How can a small protein grip a surface that mixes aromatic rings, small polar groups and charges of both signs? It has to cover the greasy parts while finding partners for the polar groups it shields from water. The target here is a surface-adhesin protein E-like domain-containing protein from a Sphingomonadales bacterium, and the binder is a 66-residue minibinder. All structures and outcomes below come from computation, and none from measurement.

Target sequence: MPLLLAISALISAPIAADPRWHRIAGDEYSVFYVEASTIRNEGGIRTAMTLTANAQPSDSGAYNIIVAVEYNCAAGSYRDMLFNYLDNDGNVLRKEEAQSGPAFRTPKPGSFNDLMMRFVCSGEGGTRVDEPLGDADSWFASH

Starting binder: MVIEKVKRIIKKAFPNVFEVIDVEEDGDKVKVYLKDADGDILTLTVNKSDDSDTLLRKLLQLYMEL

In silico complex, binder last:
């Protein structure tokens, strides 16, 4: 159960510390963030809290998806473990766990997933922002 | 029908990114064939029971690999 505990700790822990959100990449459809203070090394895996902000919501009003991600930095692969769906005000609308034992995937070089992994594994890229929901609003207004 | 939800999400959230070109049903699963803007064929497997949130996430995951 250490993986589930680590994911739960990542979701809980950022509330207790000054968060360090970074915008990694985006376009007119979506913009992607990592909370750097949540990055943990556990058993050769880095885990991180990420956030995707979408320009358009789901039918339930979910503009944002917080994703707990596991990165195997040595292998260059990742897998998504937990999803929180948020409205535009940051209220959690729904939670979803990945199916048991999801496979690691190697991102296509240069893709958004690759850029996210490069930041989590190597500190490459990213722009510090105060908080992601307000940043995403400004991003979509200008893109 | 889950495919109609997928098409609606593509039109709303990812206009001009994906085009649904075929579907295959196998029990509770639906395999959706998509064409991206470059003409490459992609596949997405969804469950008939997936709600809008899960479908958006699955499409987003595919989009993040383009």
């Amino acid at each position: 159960m250490p993986l589930l505990l680590a994911i739960s700790a990542l979701i809980s822990a950022p509330i207790a510390a000054d968060p360090r959100w970074h915008r990694i990449a985006g376009d007119e459809y979506s913009v992607f963030y990592v909370e750097a203070s949540t990055i943990r090394n556990e058993g050769g895996i880095r885990t991180a809290m990420t956030l995707t902000a979408n320009a358009q919501p789901s039918d339930s009003g979910a503009y944002n998806i917080i994703v707990a991600v596991e990165y195997n930095c040595a292998a260059g692969s990742y897998r998504d473990m937990l999803f929180n769906y948020l409205d535009n005000d940051g209220n959690v609308l729904r939670k979803e766990e990945a199916q048991s034992g999801p496979a690691f995937r190697t991102p296509k070089p240069g893709s958004f997933n690759d850029l996210m992994m490069r930041f989590v594994c190597s500190g490459e890229g990213g722009t510090r922002v105060d908080e992601p929901l307000g940043d995403a609003d400004s991003w979509f207004a200008s893109h | 029908m889950v495919i109609e939800k997928v098409k609606r999400i593509i039109k709303k959230a990812f206009p001009n990114v994906f085009e649904v070109i075929d579907v295959e049903e196998d029990g509770d699963k639906v395999k959706v064939y998509l064409k991206d803007a470059d003409g490459d064929i992609l596949t997405l497997t969804v469950n008939k029971s997936d709600d809008s949130d899960t479908l958006l996430r699955k499409l987003l995951q595919l989009y993040m690999e383009l």

The binder's second helix supplies most of the starting contacts, with others from its first helix and loops. Each candidate makes swaps in the running best, initially this starting binder, and is compared with it.

Problem. What follows from combining V17H and D51E, both in loops, with E65R in the second helix?

Solution. Predicted affinity is lower. Binder His17 still rests on target Tyr29, and binder Glu51 keeps the salt bridge to target Arg94. Binder Arg65, however, loses the glutamate's hydrogen bonds to target Tyr78, Asn113 and Lys108 and lies against target Arg105. Repulsion is plausible, though no swap is isolated.

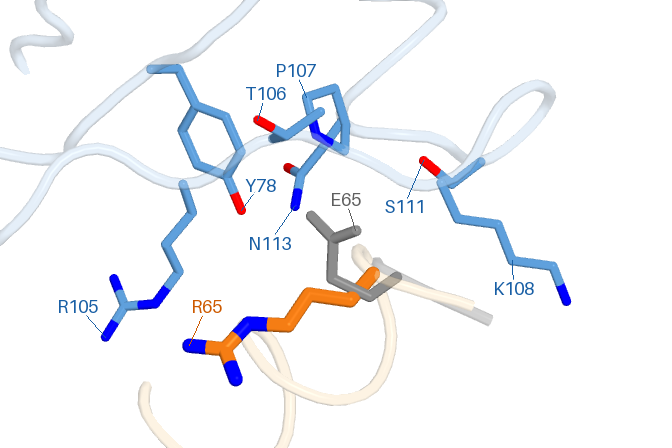
E65R near target Tyr78, Arg105 and Asn113, with the old side chain gray, the new one orange and target residues blue. Throughout, dashed lines are the polar contacts of just the one model drawn; a bond that most other predictions lack is treated as absent in the text.

Problem. How does E65N fare alone?

Solution. This candidate is expected to be a stronger binder and becomes the running best. Binder Asn65 keeps hydrogen bonds to target Tyr78 and Asn113, while giving up contact with Pro107 and the Lys108 backbone. A shorter, neutral side chain may make those bonds more cheaply, since shielding a charge from water is costly.

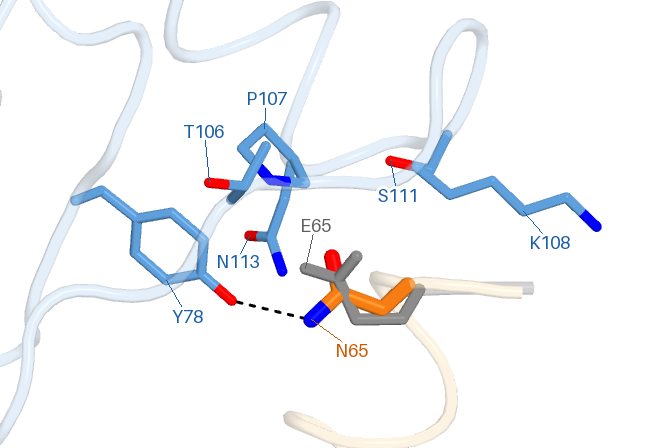
E65N with target Tyr78, Pro107 and Asn113.

Problem. What about K12E in the first helix with D53N in the second?

Solution. Predicted affinity is much lower, and no reliable bound arrangement emerges. Binder Lys12 had touched target Gln56 and bonded to the Pro57 backbone, while binder Asp53 had hydrogen-bonded to target Ser58 and Ser60. Asparagine is a poorer acceptor than aspartate, but either swap could be responsible.

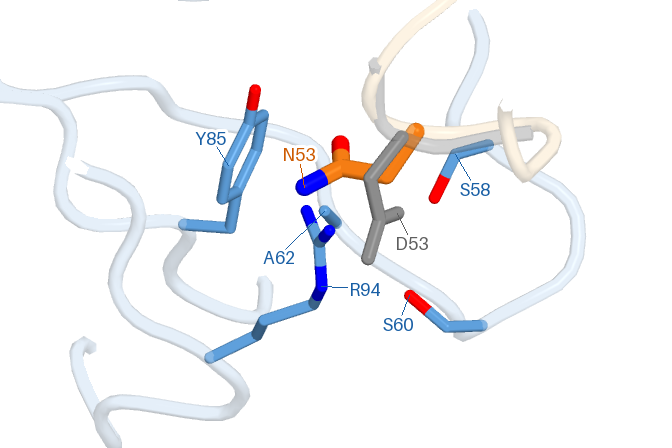
D53N overlaid on the earlier pose, with target Ser58, Ser60 and Tyr85.

Problem. What does R8E do in the first helix?

Solution. A weaker binder is expected. Binder Arg8 forms a salt bridge with target Asp59, whereas Glu8 puts a negative charge beside it. Attraction probably turns into repulsion.

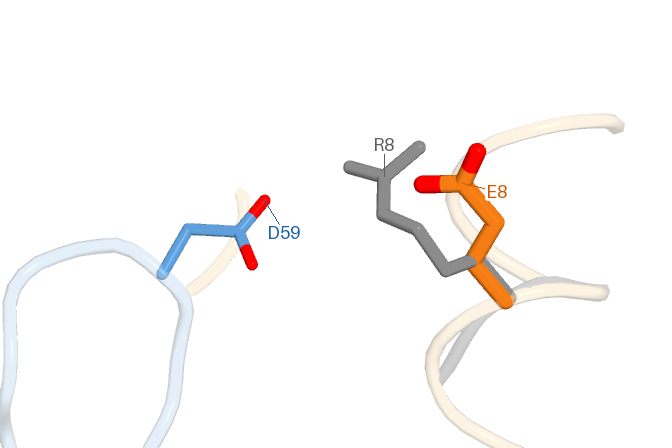
R8E beside target Asp59.

Problem. How do V17L, D53S and Y63I perform together?

Solution. Predicted affinity is far lower, with no trustworthy placement of the binder. Binder Val17 and Tyr63 had both leaned on target Tyr29, with Tyr63 also meeting target Asp27 and Phe112. Isoleucine lacks that broad ring, and serine at binder position 53 may not reach target Ser58 and Ser60. The effects cannot be separated.

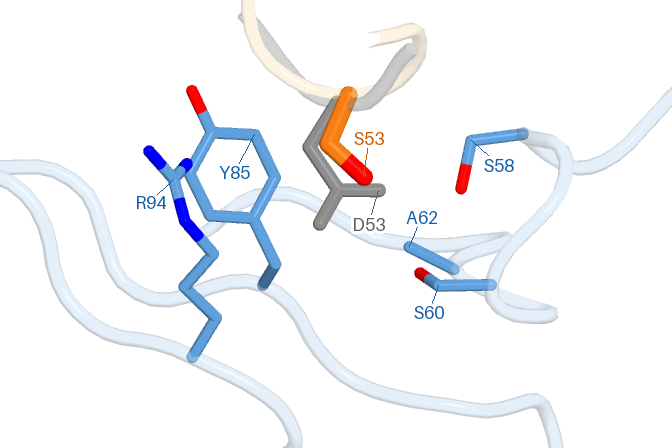
D53S overlaid on the earlier pose, with target Ser58, Ser60 and Tyr85.

Problem. What happens with S52R and N65E, at opposite ends of the second helix?

Solution. The candidate is expected to be a much weaker binder, and its docking is uncertain. Binder Ser52 had sat against target Asp59, bonding to its backbone, where arginine may be too bulky. N65E also undoes the earlier gain, although the starting binder docks with that glutamate.

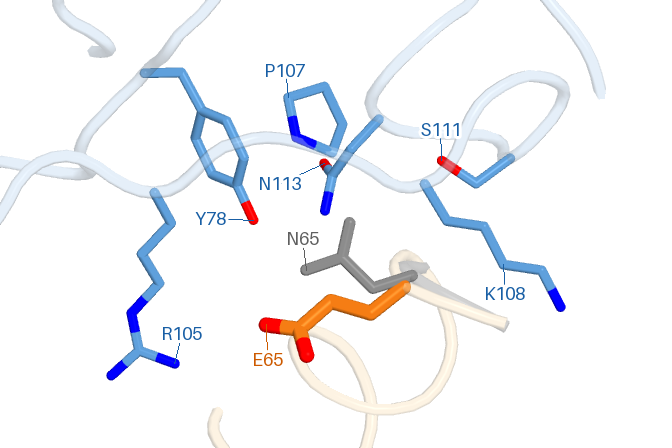
N65E overlaid on the earlier pose, with target Tyr78, Arg105 and Asn113.

Problem. What is the effect of R57F, midway along the second helix?

Solution. Predicted affinity is sharply lower. Binder Arg57 lies on target Phe83 and Tyr85, hydrogen-bonds to Tyr85 and pairs with Glu96. Phenylalanine contacts target Ile65, Val67, Asp80 and Phe83 but makes no polar bonds, and binder Thr54 also loses its bond to target Glu96. Greasy contact apparently cannot replace this network.

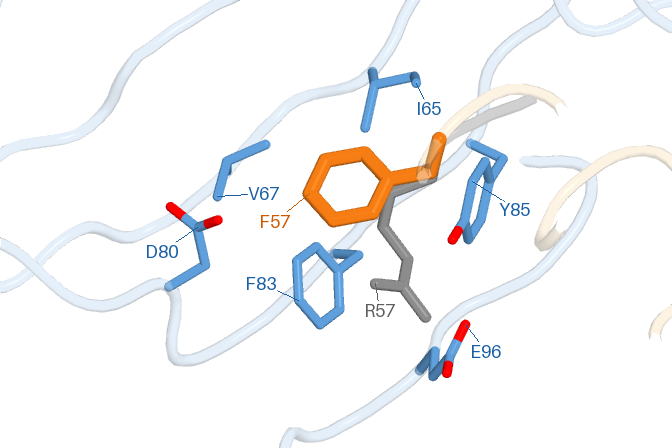
R57F among target Ile65, Phe83, Tyr85 and Glu96.

Problem. How do the first-helix neighbours K12T and A13N fare?

Solution. Predicted affinity is higher, and both swaps enter the running best. Binder Thr12 still touches target Gln56 but loses the bond to Pro57. Binder Asn13 hydrogen-bonds to the target Gln56 backbone, which alanine only grazed. That bond may explain the gain, though neither swap is tested alone.

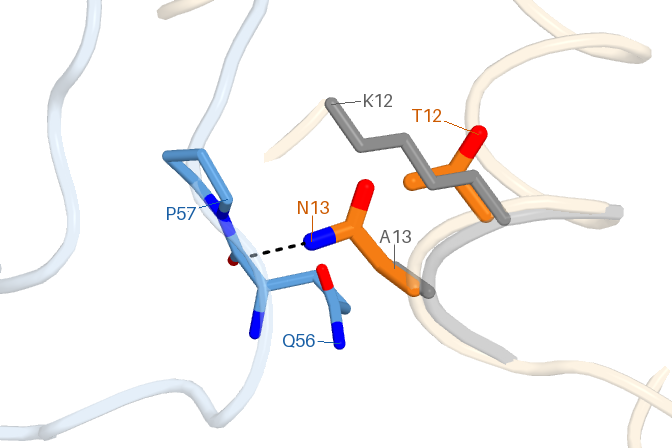
K12T and A13N beside target Gln56 and Pro57.

Problem. What comes of R8I with the loop swap P15S?

Solution. The pair is expected to make a weaker binder. Binder Ile8 loses the salt bridge to target Asp59. Binder Ser15 keeps a backbone hydrogen bond to target Tyr29 but lacks proline's snug contact with it. Either loss could matter.

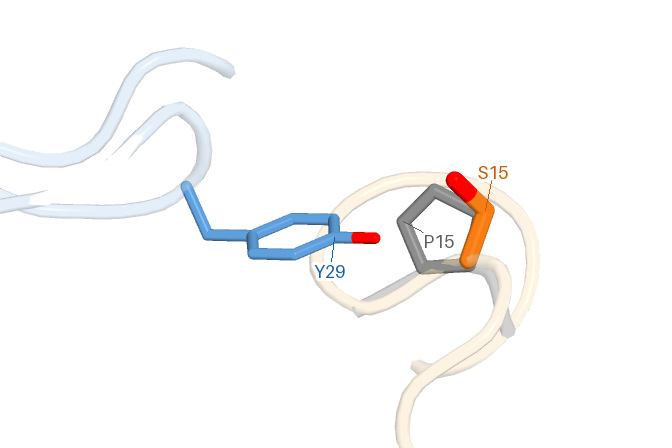
P15S beside target Tyr29.

Problem. What does M64F do near the end of the second helix?

Solution. Predicted affinity is far lower, and the complex cannot be modelled with confidence. Binder Met64 nestles against target Phe32, Phe112 and Asn113, with backbone hydrogen bonds to Phe112 and Asn113. A rigid ring probably cannot fit where flexible methionine does.

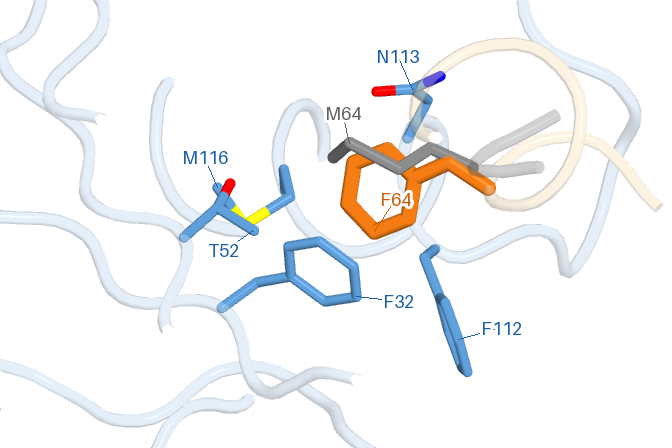
M64F among target Phe32, Phe112, Asn113 and Met116.

Problem. How does N65S compare?

Solution. Predicted affinity is about the same, so asparagine stays. In the running best's current model, binder Asn65 only brushes the target, while Ser65 hydrogen-bonds to target Asn113. Either small, neutral polar residue seems adequate.

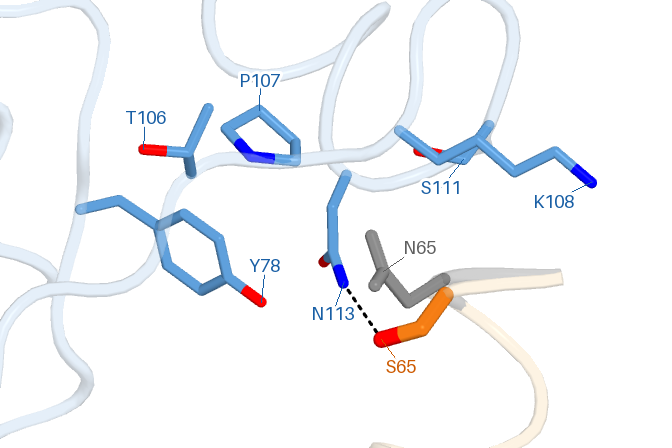
N65S with target Tyr78, Ser111 and Asn113.

Problem. What about N13D together with Q61E in the second helix?

Solution. A much weaker binder is expected. Binder Asp13, lacking an amide donor, loses the bond to the target Gln56 backbone. Binder Glu61 gains target Tyr78 and a salt bridge to Arg105, but trades glutamine's hydrogen bond to target Asp80 for a nearby like charge. Binder Thr54 also loses its bond to target Arg94. No one change can be blamed.

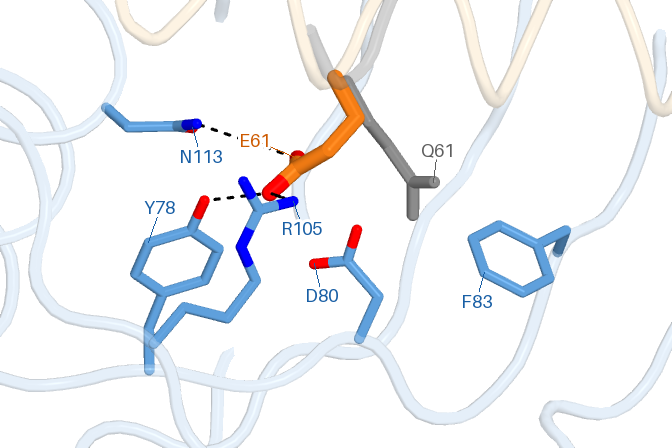
Q61E among target Tyr78, Asp80 and Arg105.

Problem. How does the loop swap D28Q fare with L60V and Q61D?

Solution. Predicted affinity is higher, making this the running best. Binder Asp61 hydrogen-bonds to target Tyr78 and Asn113 and pairs with Arg105, despite neighbouring Asp80. Binder Val60 only skims the surface where leucine pressed on target Thr52, position 28 stays clear of the target, and binder Phe14 gains contact with target Tyr29. Glutamate at 61 also reached target Arg105, so that bridge alone does not explain the gain, which belongs to the swaps jointly.

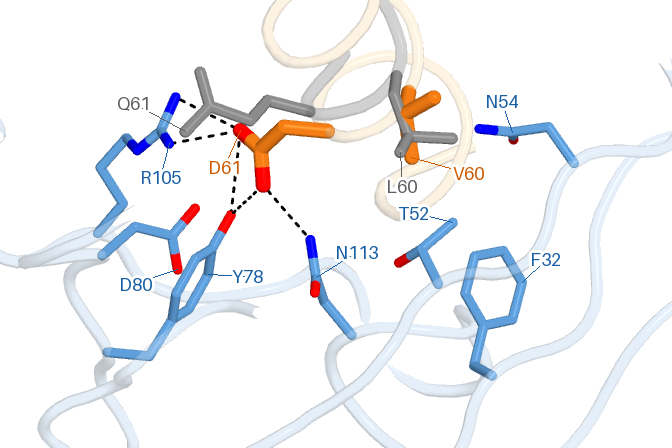
Q61D and L60V with target Thr52, Tyr78, Arg105 and Asn113.

Problem. What does removing a hydroxyl with Y63F do?

Solution. Predicted affinity is essentially unchanged, and tyrosine stays. Binder Phe63 loses the hydrogen bond to target Asp27 but still lies against Asp27, Tyr29 and Phe112, and adds Phe32. The ring seems to matter more than its hydroxyl.

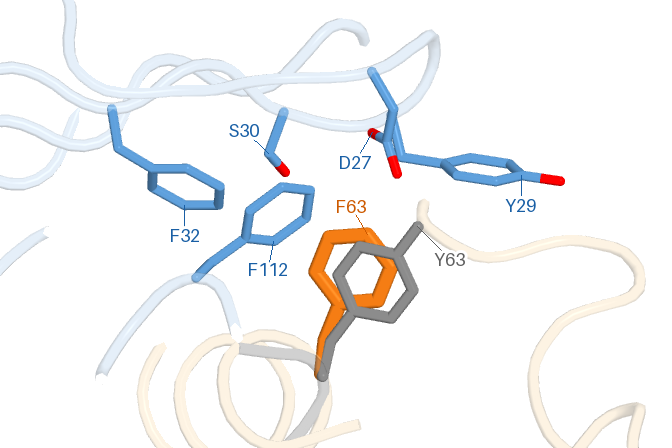
Y63F among target Asp27, Tyr29, Phe32 and Phe112.

Problem. What results from N13L with R57T?

Solution. This is expected to be a far weaker binder, with no dependable docked structure. Leucine cannot reproduce binder Asn13's bond to target Gln56, and threonine lacks the reach and charge binder Arg57 offers target Tyr85 and Glu96. This agrees with R57F, though both swaps may contribute.

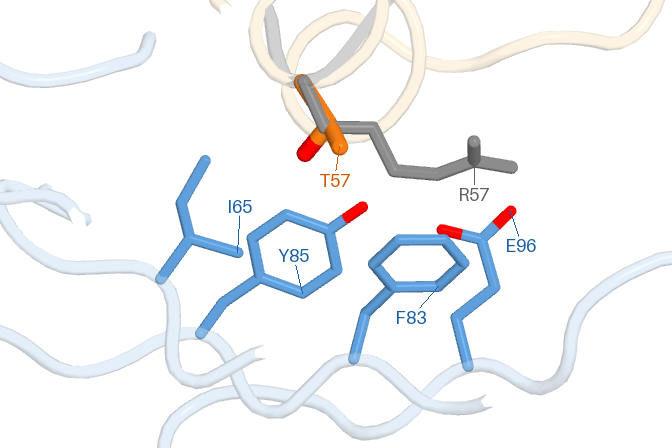
R57T overlaid on the earlier pose, with target Phe83, Tyr85 and Glu96.

Problem. How does V60K fare?

Solution. Predicted affinity is much lower. Unlike the lightly touching valine, binder Lys60 presses on target Ser30, Phe32 and Thr52 and hydrogen-bonds to Ser30 and Asn54, while binder Phe14 loses target Tyr29. The added contacts probably cannot pay for burying a charge with no acidic partner.

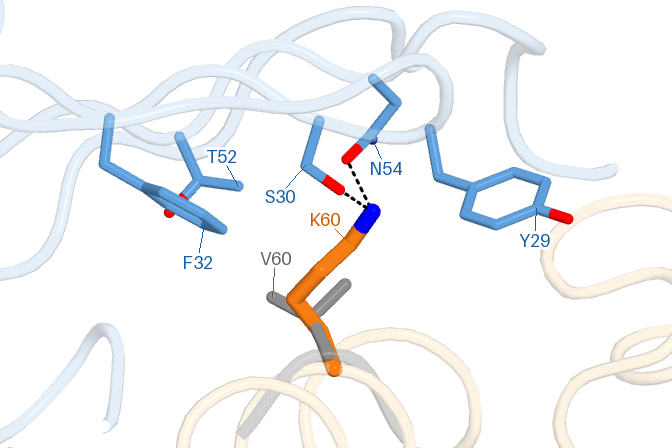
V60K among target Ser30, Phe32, Thr52 and Asn54.

Problem. What happens when D53R, D61Y and N65G are combined?

Solution. Predicted affinity is far lower, and the binder's position is unresolved. The swaps remove binder Asp53's carboxylate from target Ser58 and Ser60, binder Asp61's charge from target Arg105, and binder Asn65's amide from target Tyr78 and Asn113. Their individual costs are unknown.

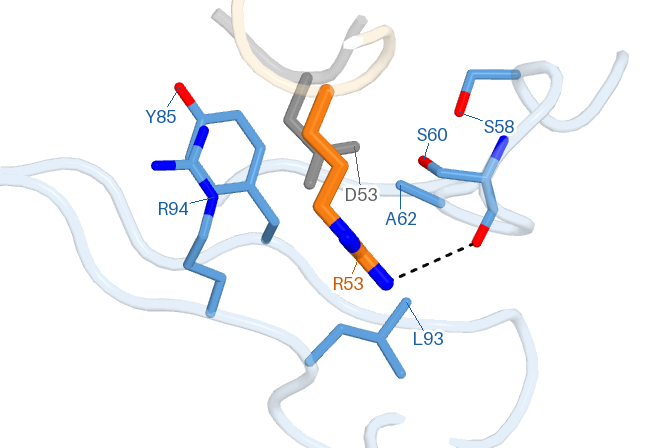
D53R with target Ser58, Ser60, Tyr85 and Arg94.

The best design overall carries K12T, A13N, D28Q, L60V, Q61D and E65N. Its interface is confidently modelled, and its predicted affinity is much higher than the starting binder's.

Final binder: MVIEKVKRIIKTNFPNVFEVIDVEEDGQKVKVYLKDADGDILTLTVNKSDDSDTLLRKLVDLYMNL

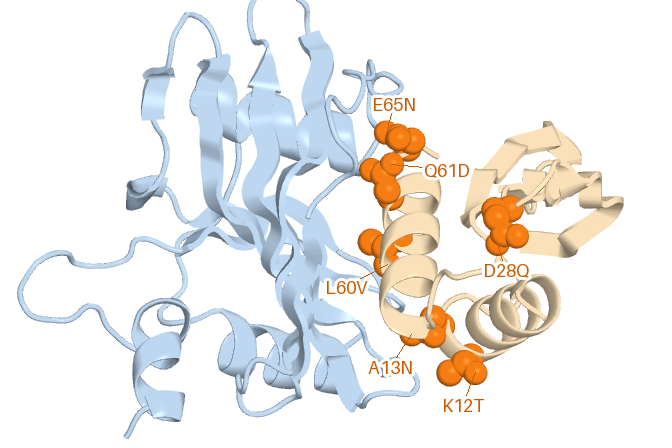
The whole final complex, with the target pale blue, the binder pale orange and side chains that differ from the start as orange spheres.

What does this target want? Along the binder's second helix, the predictions favor arginine at 57 for target Tyr85 and Glu96, an aromatic ring at 63, and flexible methionine at 64 against target Phe32 and Phe112. They also favor an aliphatic residue at 60, a small neutral polar one at 65, and arginine at 8 opposite target Asp59.

With less certainty, because these positions change only in combinations, they favor binder Asp53 for target Ser58 and Ser60, binder Asp61 for target Tyr78, Arg105 and Asn113, and binder Asn13 for the target Gln56 backbone. They disfavor glutamate at binder position 8, lysine at 60, and phenylalanine at 57 or 64: matching charge and shape appears to count for more than adding contact.